Mutating a minibinder against a cyclophilin-like domain

Target, a cyclophilin-like domain-containing protein from Alphaproteobacteria: MNGDYRLTRRTLLMAGALSPLLPPFTHAQEQALMNVRFSFSDQNFTATLFDNVSARDFASMLPLEVEVSDYSTNEKIAYLPRKLNPEARGPFPNAAPGDLCYYIPWGNLALFHGDYISTRDLIRLGRLDGGVTPLLERGTYPMRMTRIS

Starting binder, 74 residues: MTPEERRDELIEEFVKRNNERYSPQFKGLLAIAERAKKSGDAELYNAAERQLAELNEQKQAEQRQFLAELEAAQ

In silico complex, binder last:
Amino acid sequence: MNGDYRLTRRTLLMAGALSPLLPPFTHAQEQALMNVRFSFSDQNFTATLFDNVSARDFASMLPLEVEVSDYSTNEKIAYLPRKLNPEARGPFPNAAPGDLCYYIPWGNLALFHGDYISTRDLIRLGRLDGGVTPLLERGTYPMRMTRIS
Amino acid sequence: MTPEERRDELIEEFVKRNNERYSPQFKGLLAIAERAKKSGDAELYNAAERQLAELNEQKQAEQRQFLAELEAAQ
């Protein structure tokens, strides 16, 4: 009985041959989206990160637990343990509530829940998936951030 | 410096000054609201929230005026 062993050899050869057969055009659907879960207090929410160098740098630091607090009336902030790569600095179009940003001069995340102005001091890392309601709970809390993809 | 770079610098300077002008007032009102929430003082909490909303609207109105003036100068 020697029939089952041949499948493994053919699989290895076909794997090498299959790489040239993959269609080059499915980038947008086949790119791995980086997703991050945030939790603080009773809030649990997710964000989808953009595919840029600064967002990948942020994702590479996770998991983290940092303090989140209110700043102004339109954002939560959380300081990161180091600076991100600033290559994806703004300004950027269509700044909106629900944007997950990084403020270069202070080295903090900025989770916007109100209107704001995009500048060269901000990097937009991604967007919250389910709207801004979790950010509206005022206070200072430990916040856990974990990559889920 | 290009005209686009000069525009970006003007916006950055405005945003910094605008935040610095309003930041102490926001910080004070946020502290009042948080203390009122912890002590169960609903009247003080609601008053602080109303003042935060009014102050934010004032800040946003200044931002809209600045951006309108910047557009008109092009």

The target site comprised strand residues D70, Y71 and Y103, helical P105 and W106, and loops including S72–N74, P91, I117–D121 and E137–T140. The binder approached it with two helices; residues 8–39 discussed here lay in the first, and 45–63 in the second. All structures and binding outcomes were computed, not measured. Each candidate was compared with the template, the best design up to that point.

1. E34R replaced a binder glutamate that grazed target G139 and T140. Predicted recognition of the target was poorer, and the template stayed. Arginine could not be placed reliably; repulsion from target R138 was one possible cause.

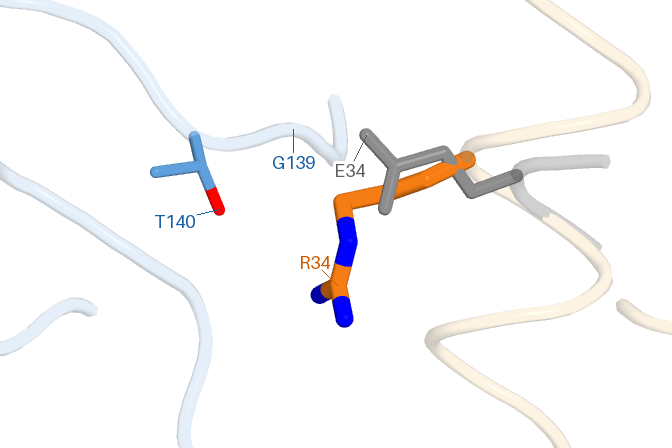
E34R beside target G139 and T140, with the old side chain gray, the new one orange and target residues blue. Dashes in these pictures mark polar contacts in a single prediction; only those that persist from model to model count as bonds in the text.

2. E12S + N56H changed a glutamate salt-bridged to target R120 and an asparagine hydrogen-bonded to target T73. Computationally, this candidate bound favorably and became the template. The binder shifted: S12 still touched R120, H56 hydrogen-bonded to both S72 and T73, and binder N19 reached target Y103 and W106. The new fit may have outweighed the lost salt bridge, though neither mutation could be credited alone.

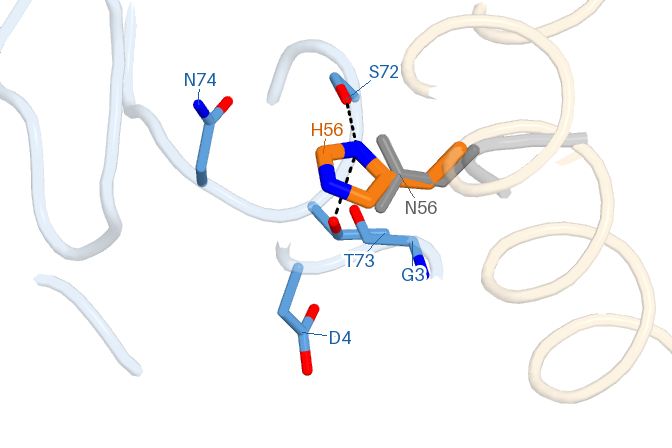
N56H near target S72, T73 and N74, with the old binder laid onto the new pose.

3. K16L + E34D altered a lysine resting against target P105 and the glutamate at the edge of G139 and T140. The modelled interface bound far better, and both mutations were carried forward. L16 contacted Y103 as well as P105, while D34 only brushed G139. Binder S12 gained a hydrogen bond to the target R120 backbone, and binder E20 met W106. Leucine plausibly suited the two rings, but its effect was not isolated.

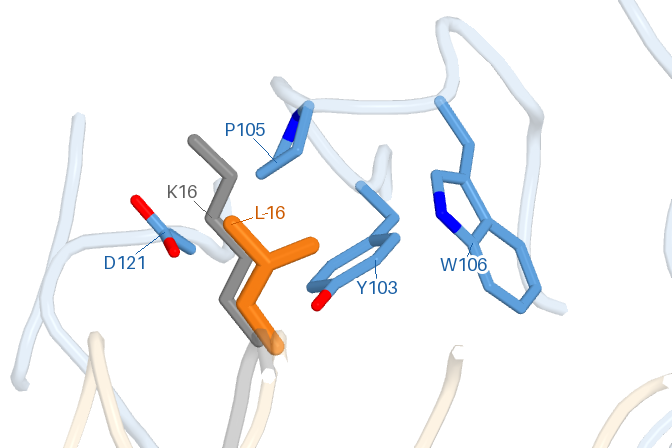
K16L among target Y103, P105, W106 and D121.

4. D8E + N19D changed an aspartate against target P91 and R120, and an asparagine that touched target Y71 and W106 and hydrogen-bonded to Y103 and, through a backbone contact, Y71. Modelling suggested far poorer binding, so both were dropped. E8 retained only P91, and the S12 and E20 contacts disappeared. D19 still made hydrogen bonds, but a charge among aromatic rings may have been costly.

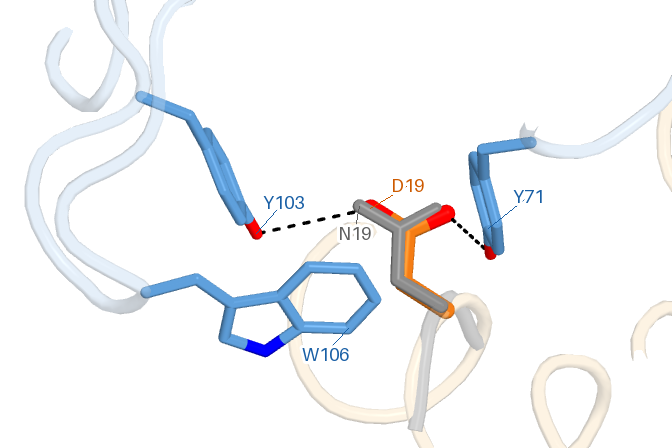
N19D among target Y71, Y103 and W106.

5. E9D + S12Y replaced a glutamate marginally touching target R120 and the serine bonded to its backbone. Predicted affinity turned out much lower, and the template stood. No dependable pose emerged, although tyrosine may have been too bulky for serine's place.

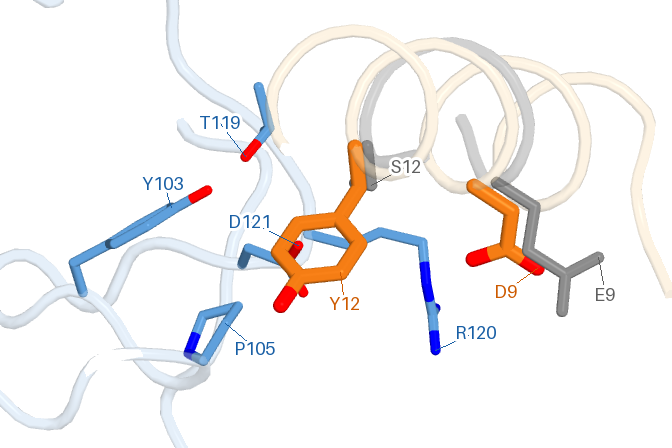
S12Y and E9D near target T119, R120 and D121, with the variant laid onto the earlier design's pose.

6. S12H + F26L changed the same serine and a phenylalanine lying against target Y71 and S72. Predicted recognition was much poorer, and neither was kept. H12 hydrogen-bonded to R120 and D121, but L26 touched only S72, and binder L16 lost target P105. New bonds at one spot apparently failed to repay losses elsewhere.

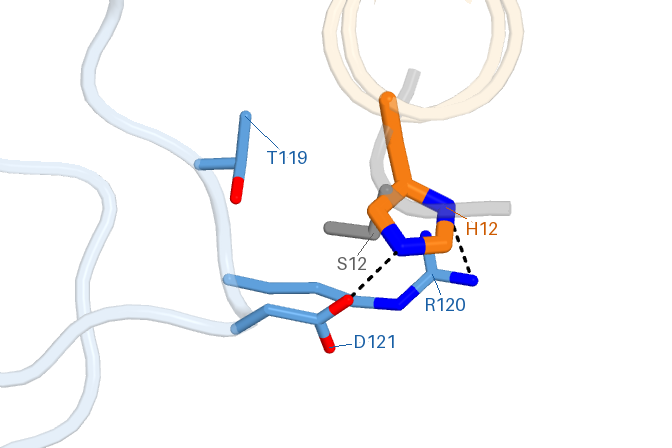
S12H beside target T119, R120 and D121.

7. S12N + E20F replaced the serine at the target R120 backbone and the glutamate against target W106. Computationally, the candidate bound far less favorably and was discarded. N12 bonded to T119 and D121 instead, F20 found no lasting partner, and binder N19 lost its bond to Y103. Either mutation could have unsettled the first helix's fit.

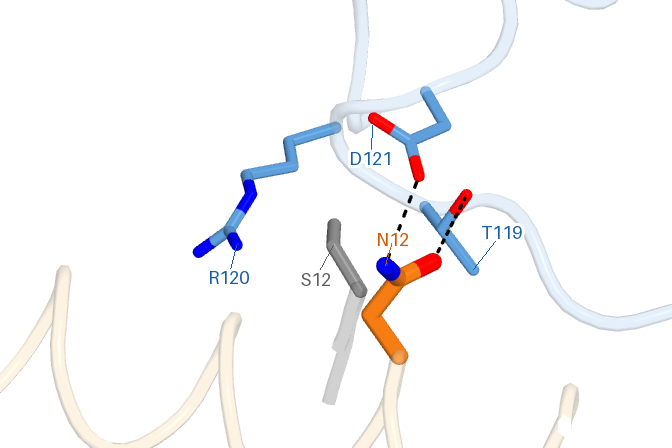
S12N beside target T119, R120 and D121.

8. N19H exchanged the asparagine among target Y71, Y103 and W106. The modelled interface bound about as well, leaving the template in place. Histidine kept the backbone hydrogen bond with Y71 and touched all three rings, which perhaps offset the missing bond to Y103.

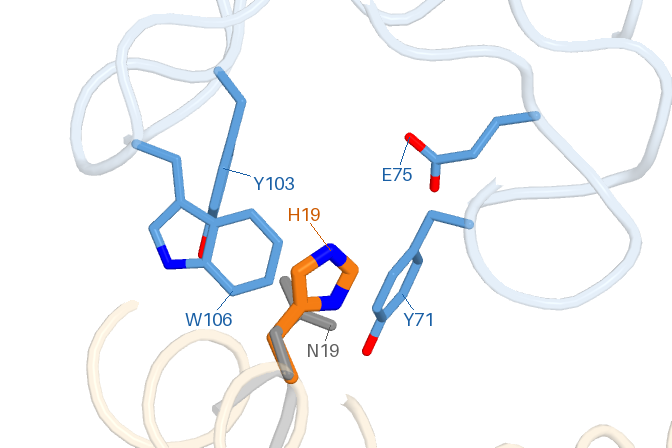
N19H with target Y71, E75, Y103 and W106.

9. N19Y + E20L changed both that asparagine and its neighbor against target W106. The calculation suggested far poorer binding, and the pair was dropped. Both new residues touched W106, but Y19 made no bond to Y103, and binder S12 and L16 lost their holds on R120 and P105. Extra bulk may have displaced the helix.

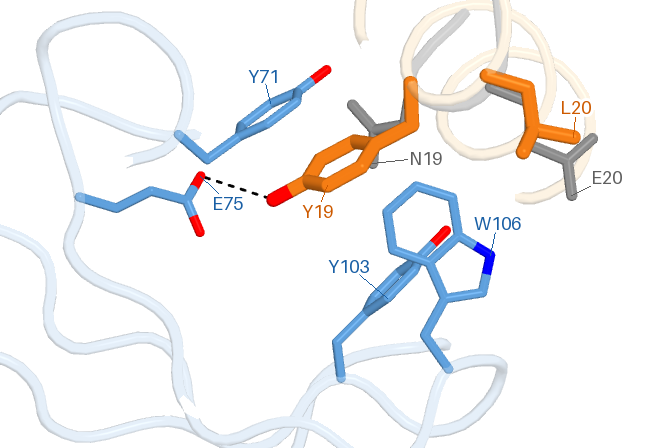
N19Y and E20L with target Y71, E75, Y103 and W106.

10. H56P replaced the histidine that hydrogen-bonded to target S72 and T73 and touched N74. Predicted affinity turned out lower, so histidine stayed. Proline touched S72 and T73 without bonding, and binder S12 and E20 lost their contacts. Proline, which lacks a backbone NH, probably disturbed the second helix.

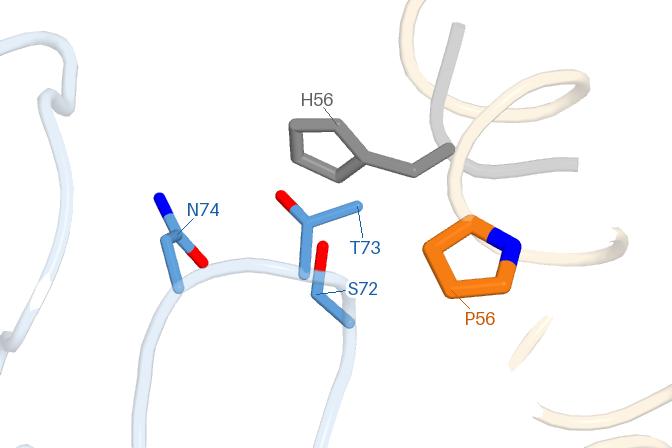
H56P beside target S72, T73 and N74.

11. H56F changed the same histidine on the target S72–N74 loop. Predicted recognition was intact, and the template was retained. Phenylalanine lay against T73 and N74 without hydrogen bonds, suggesting that a flat ring covering this loop could serve without them.

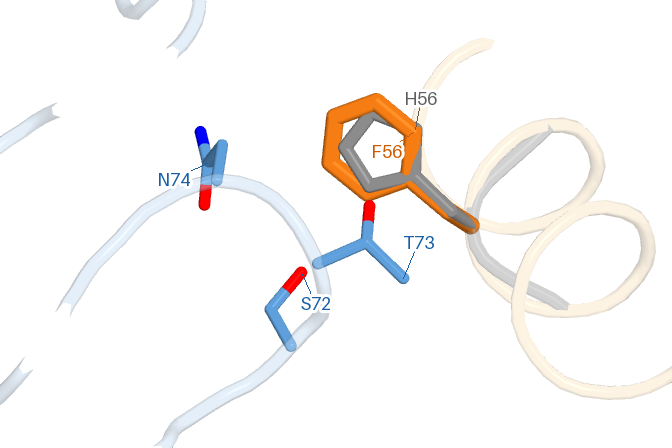
H56F beside target S72, T73 and N74, with the old binder laid onto the new pose.

12. L30H replaced a leucine touching target D70 and R138. Computationally, this candidate bound favorably and became the template. Histidine kept the D70 contact and hydrogen-bonded to R138 and the S72 backbone, while binder A33 also met R138. A polar ring seemed to suit these charged surroundings better than leucine, even though binder D34 now lay near the similarly negative D70.

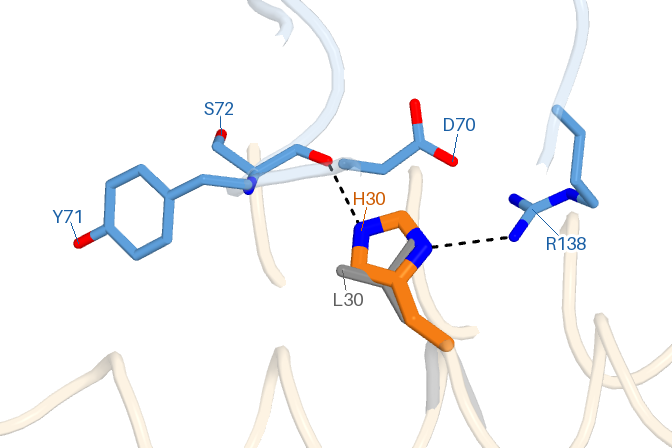
L30H among target D70, Y71, S72 and R138.

13. A53R enlarged an alanine that just reached target T73. The modelled interface bound no differently, and alanine stayed. Arginine also only skimmed T73, so its extra length apparently found no use.

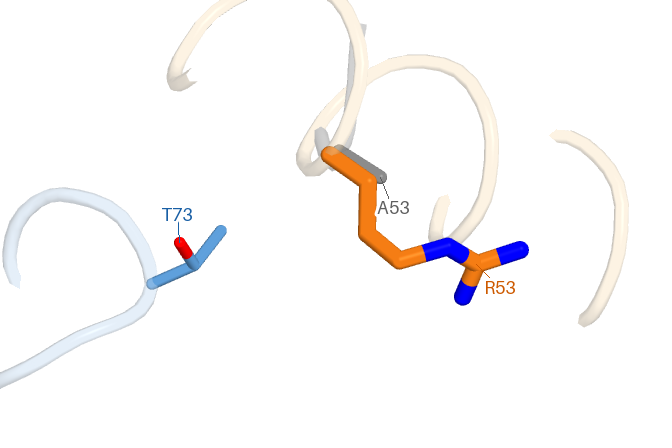
A53R near target T73.

14. N19I + E49G removed the asparagine bonded to target Y71 and Y103 and a glutamate salt-bridged to target R138. Modelling suggested far poorer binding, and both were rejected. The binder adopted another pose, with I19 against target E67 and P142 and G49 grazing W106. Losing two polar anchors, or loosening a helix with glycine, could have explained the move.

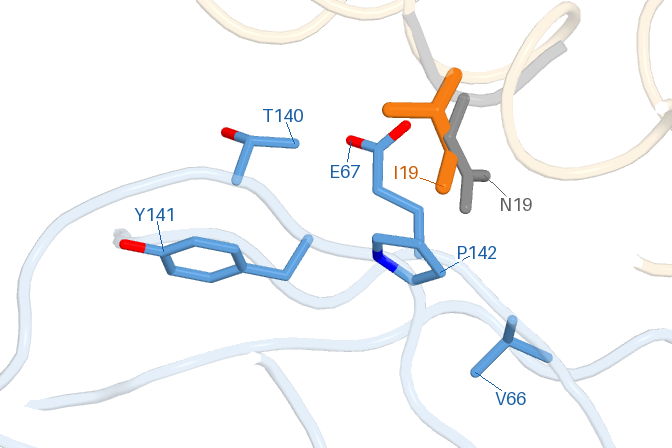
N19I near target E67 and P142, with the old binder laid onto the new pose.

15. S12D + E20A changed the residues contacting the target R120 backbone and W106. Predicted affinity turned out much lower, and the template stood. D12 formed a salt bridge with R120 but sat near the negative D121, while A20 scarcely reached W106. Repulsion, lost packing or both may have outweighed the bridge.

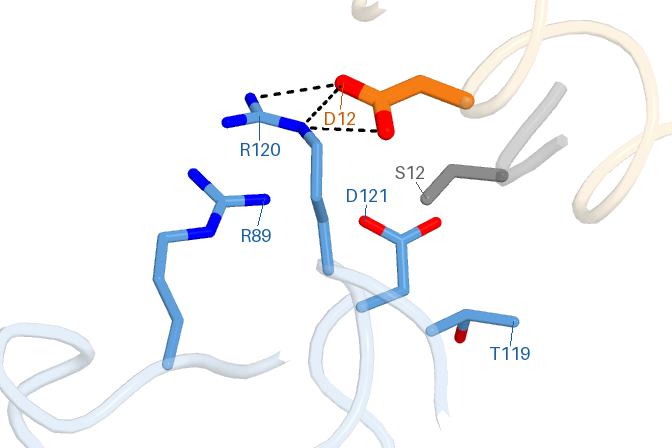
S12D with target R89, T119, R120 and D121.

16. N19K + F26Q replaced the asparagine in the target's aromatic cluster and the phenylalanine against target S72. Predicted recognition was much poorer, and neither was kept. The model gave no trustworthy arrangement, so contacts could not explain the loss.

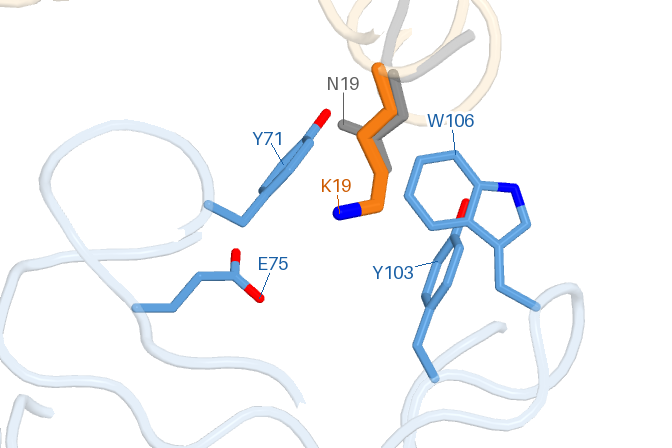
N19K with target Y71, E75, Y103 and W106.

17. S23A trimmed a serine against target W106. Computationally, the candidate bound comparably, and serine stayed. Alanine preserved the contact, suggesting that the hydroxyl was dispensable.

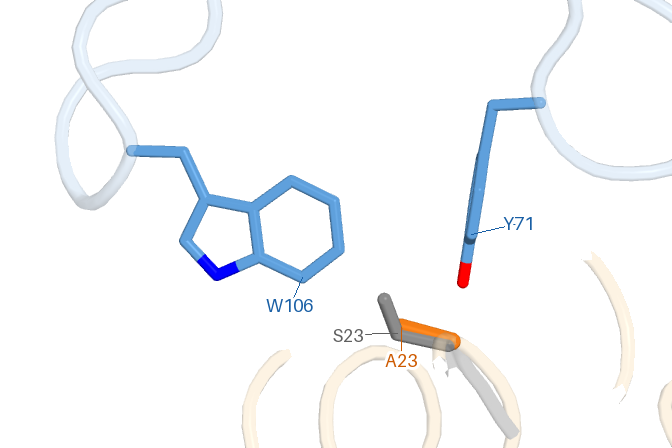
S23A near target Y71 and W106.

18. S39A changed a serine with no persistent target partner. The modelled interface bound about equally well, and the template was retained. Alanine likewise stayed clear of the target, consistent with a position outside the interface.

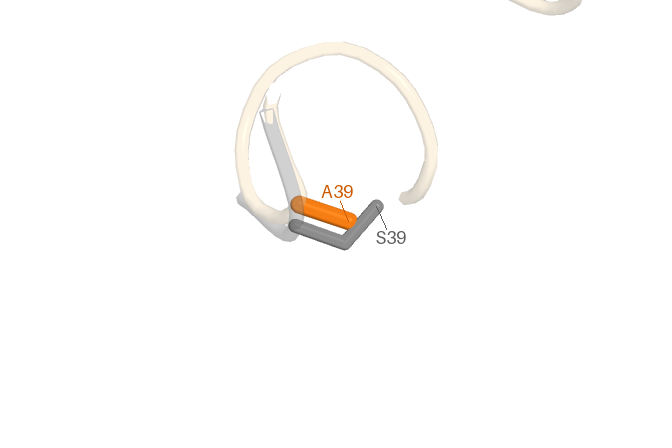
S39A, with no target residue close enough to be drawn.

19. Q25R replaced a glutamine that made no regular contact with the target. The calculation suggested essentially unchanged binding, so glutamine stayed. Arginine found no partner either, and a new salt bridge between binder E9 and target R120 brought no evident benefit.

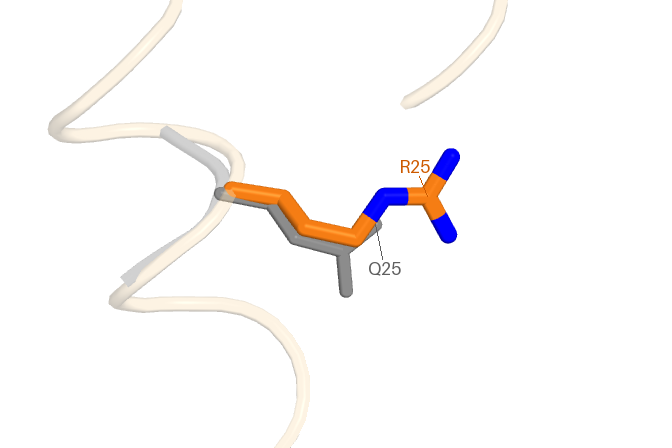
Q25R, with no target residue near enough to be shown.

The best design was candidate 12, carrying E12S + K16L + L30H + E34D + N56H. Its interface was modelled with confidence, and it was predicted to bind far better than the starting binder.

Final sequence: MTPEERRDELISEFVLRNNERYSPQFKGLHAIADRAKKSGDAELYNAAERQLAELHEQKQAEQRQFLAELEAAQ

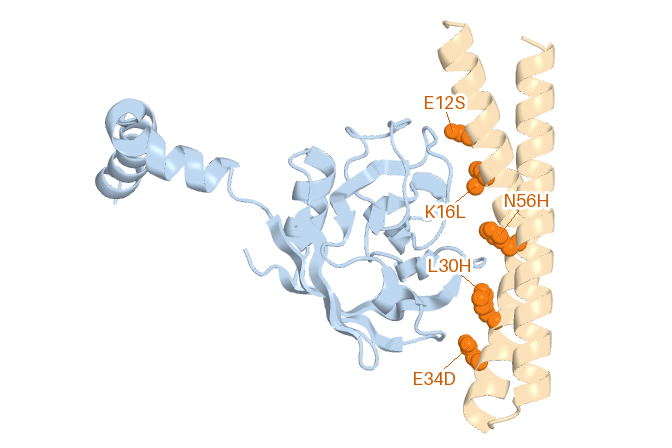
The final complex, with the target pale blue, the binder pale orange and side chains differing from the start as orange spheres.

For this target, the predictions favored a first helix running from R120, across Y71, Y103, P105 and W106, to R138. Along the binder, they favored a small serine at 12 for the R120 backbone, leucine at 16 against P105, and asparagine or histidine at 19 among the aromatic rings, with E20 and a small residue at 23 against W106. D8 and F26 were best left in place, on evidence from paired mutations only. Histidine at 30, the only improvement isolated by a single mutation, linked target S72 and R138, while binder D34 and E49 paired with R138 and binder K37 with E137. On the second helix, either histidine or phenylalanine at 56 suited the target's T73 and N74.

The predictions disfavored arginine at 34 and proline at 56. They also disfavored larger residues at 12, and charged, branched hydrophobic or very bulky ones at 19, although each of these came with a second mutation. The substitutions tried at 25, 39 and 53 made little predicted difference.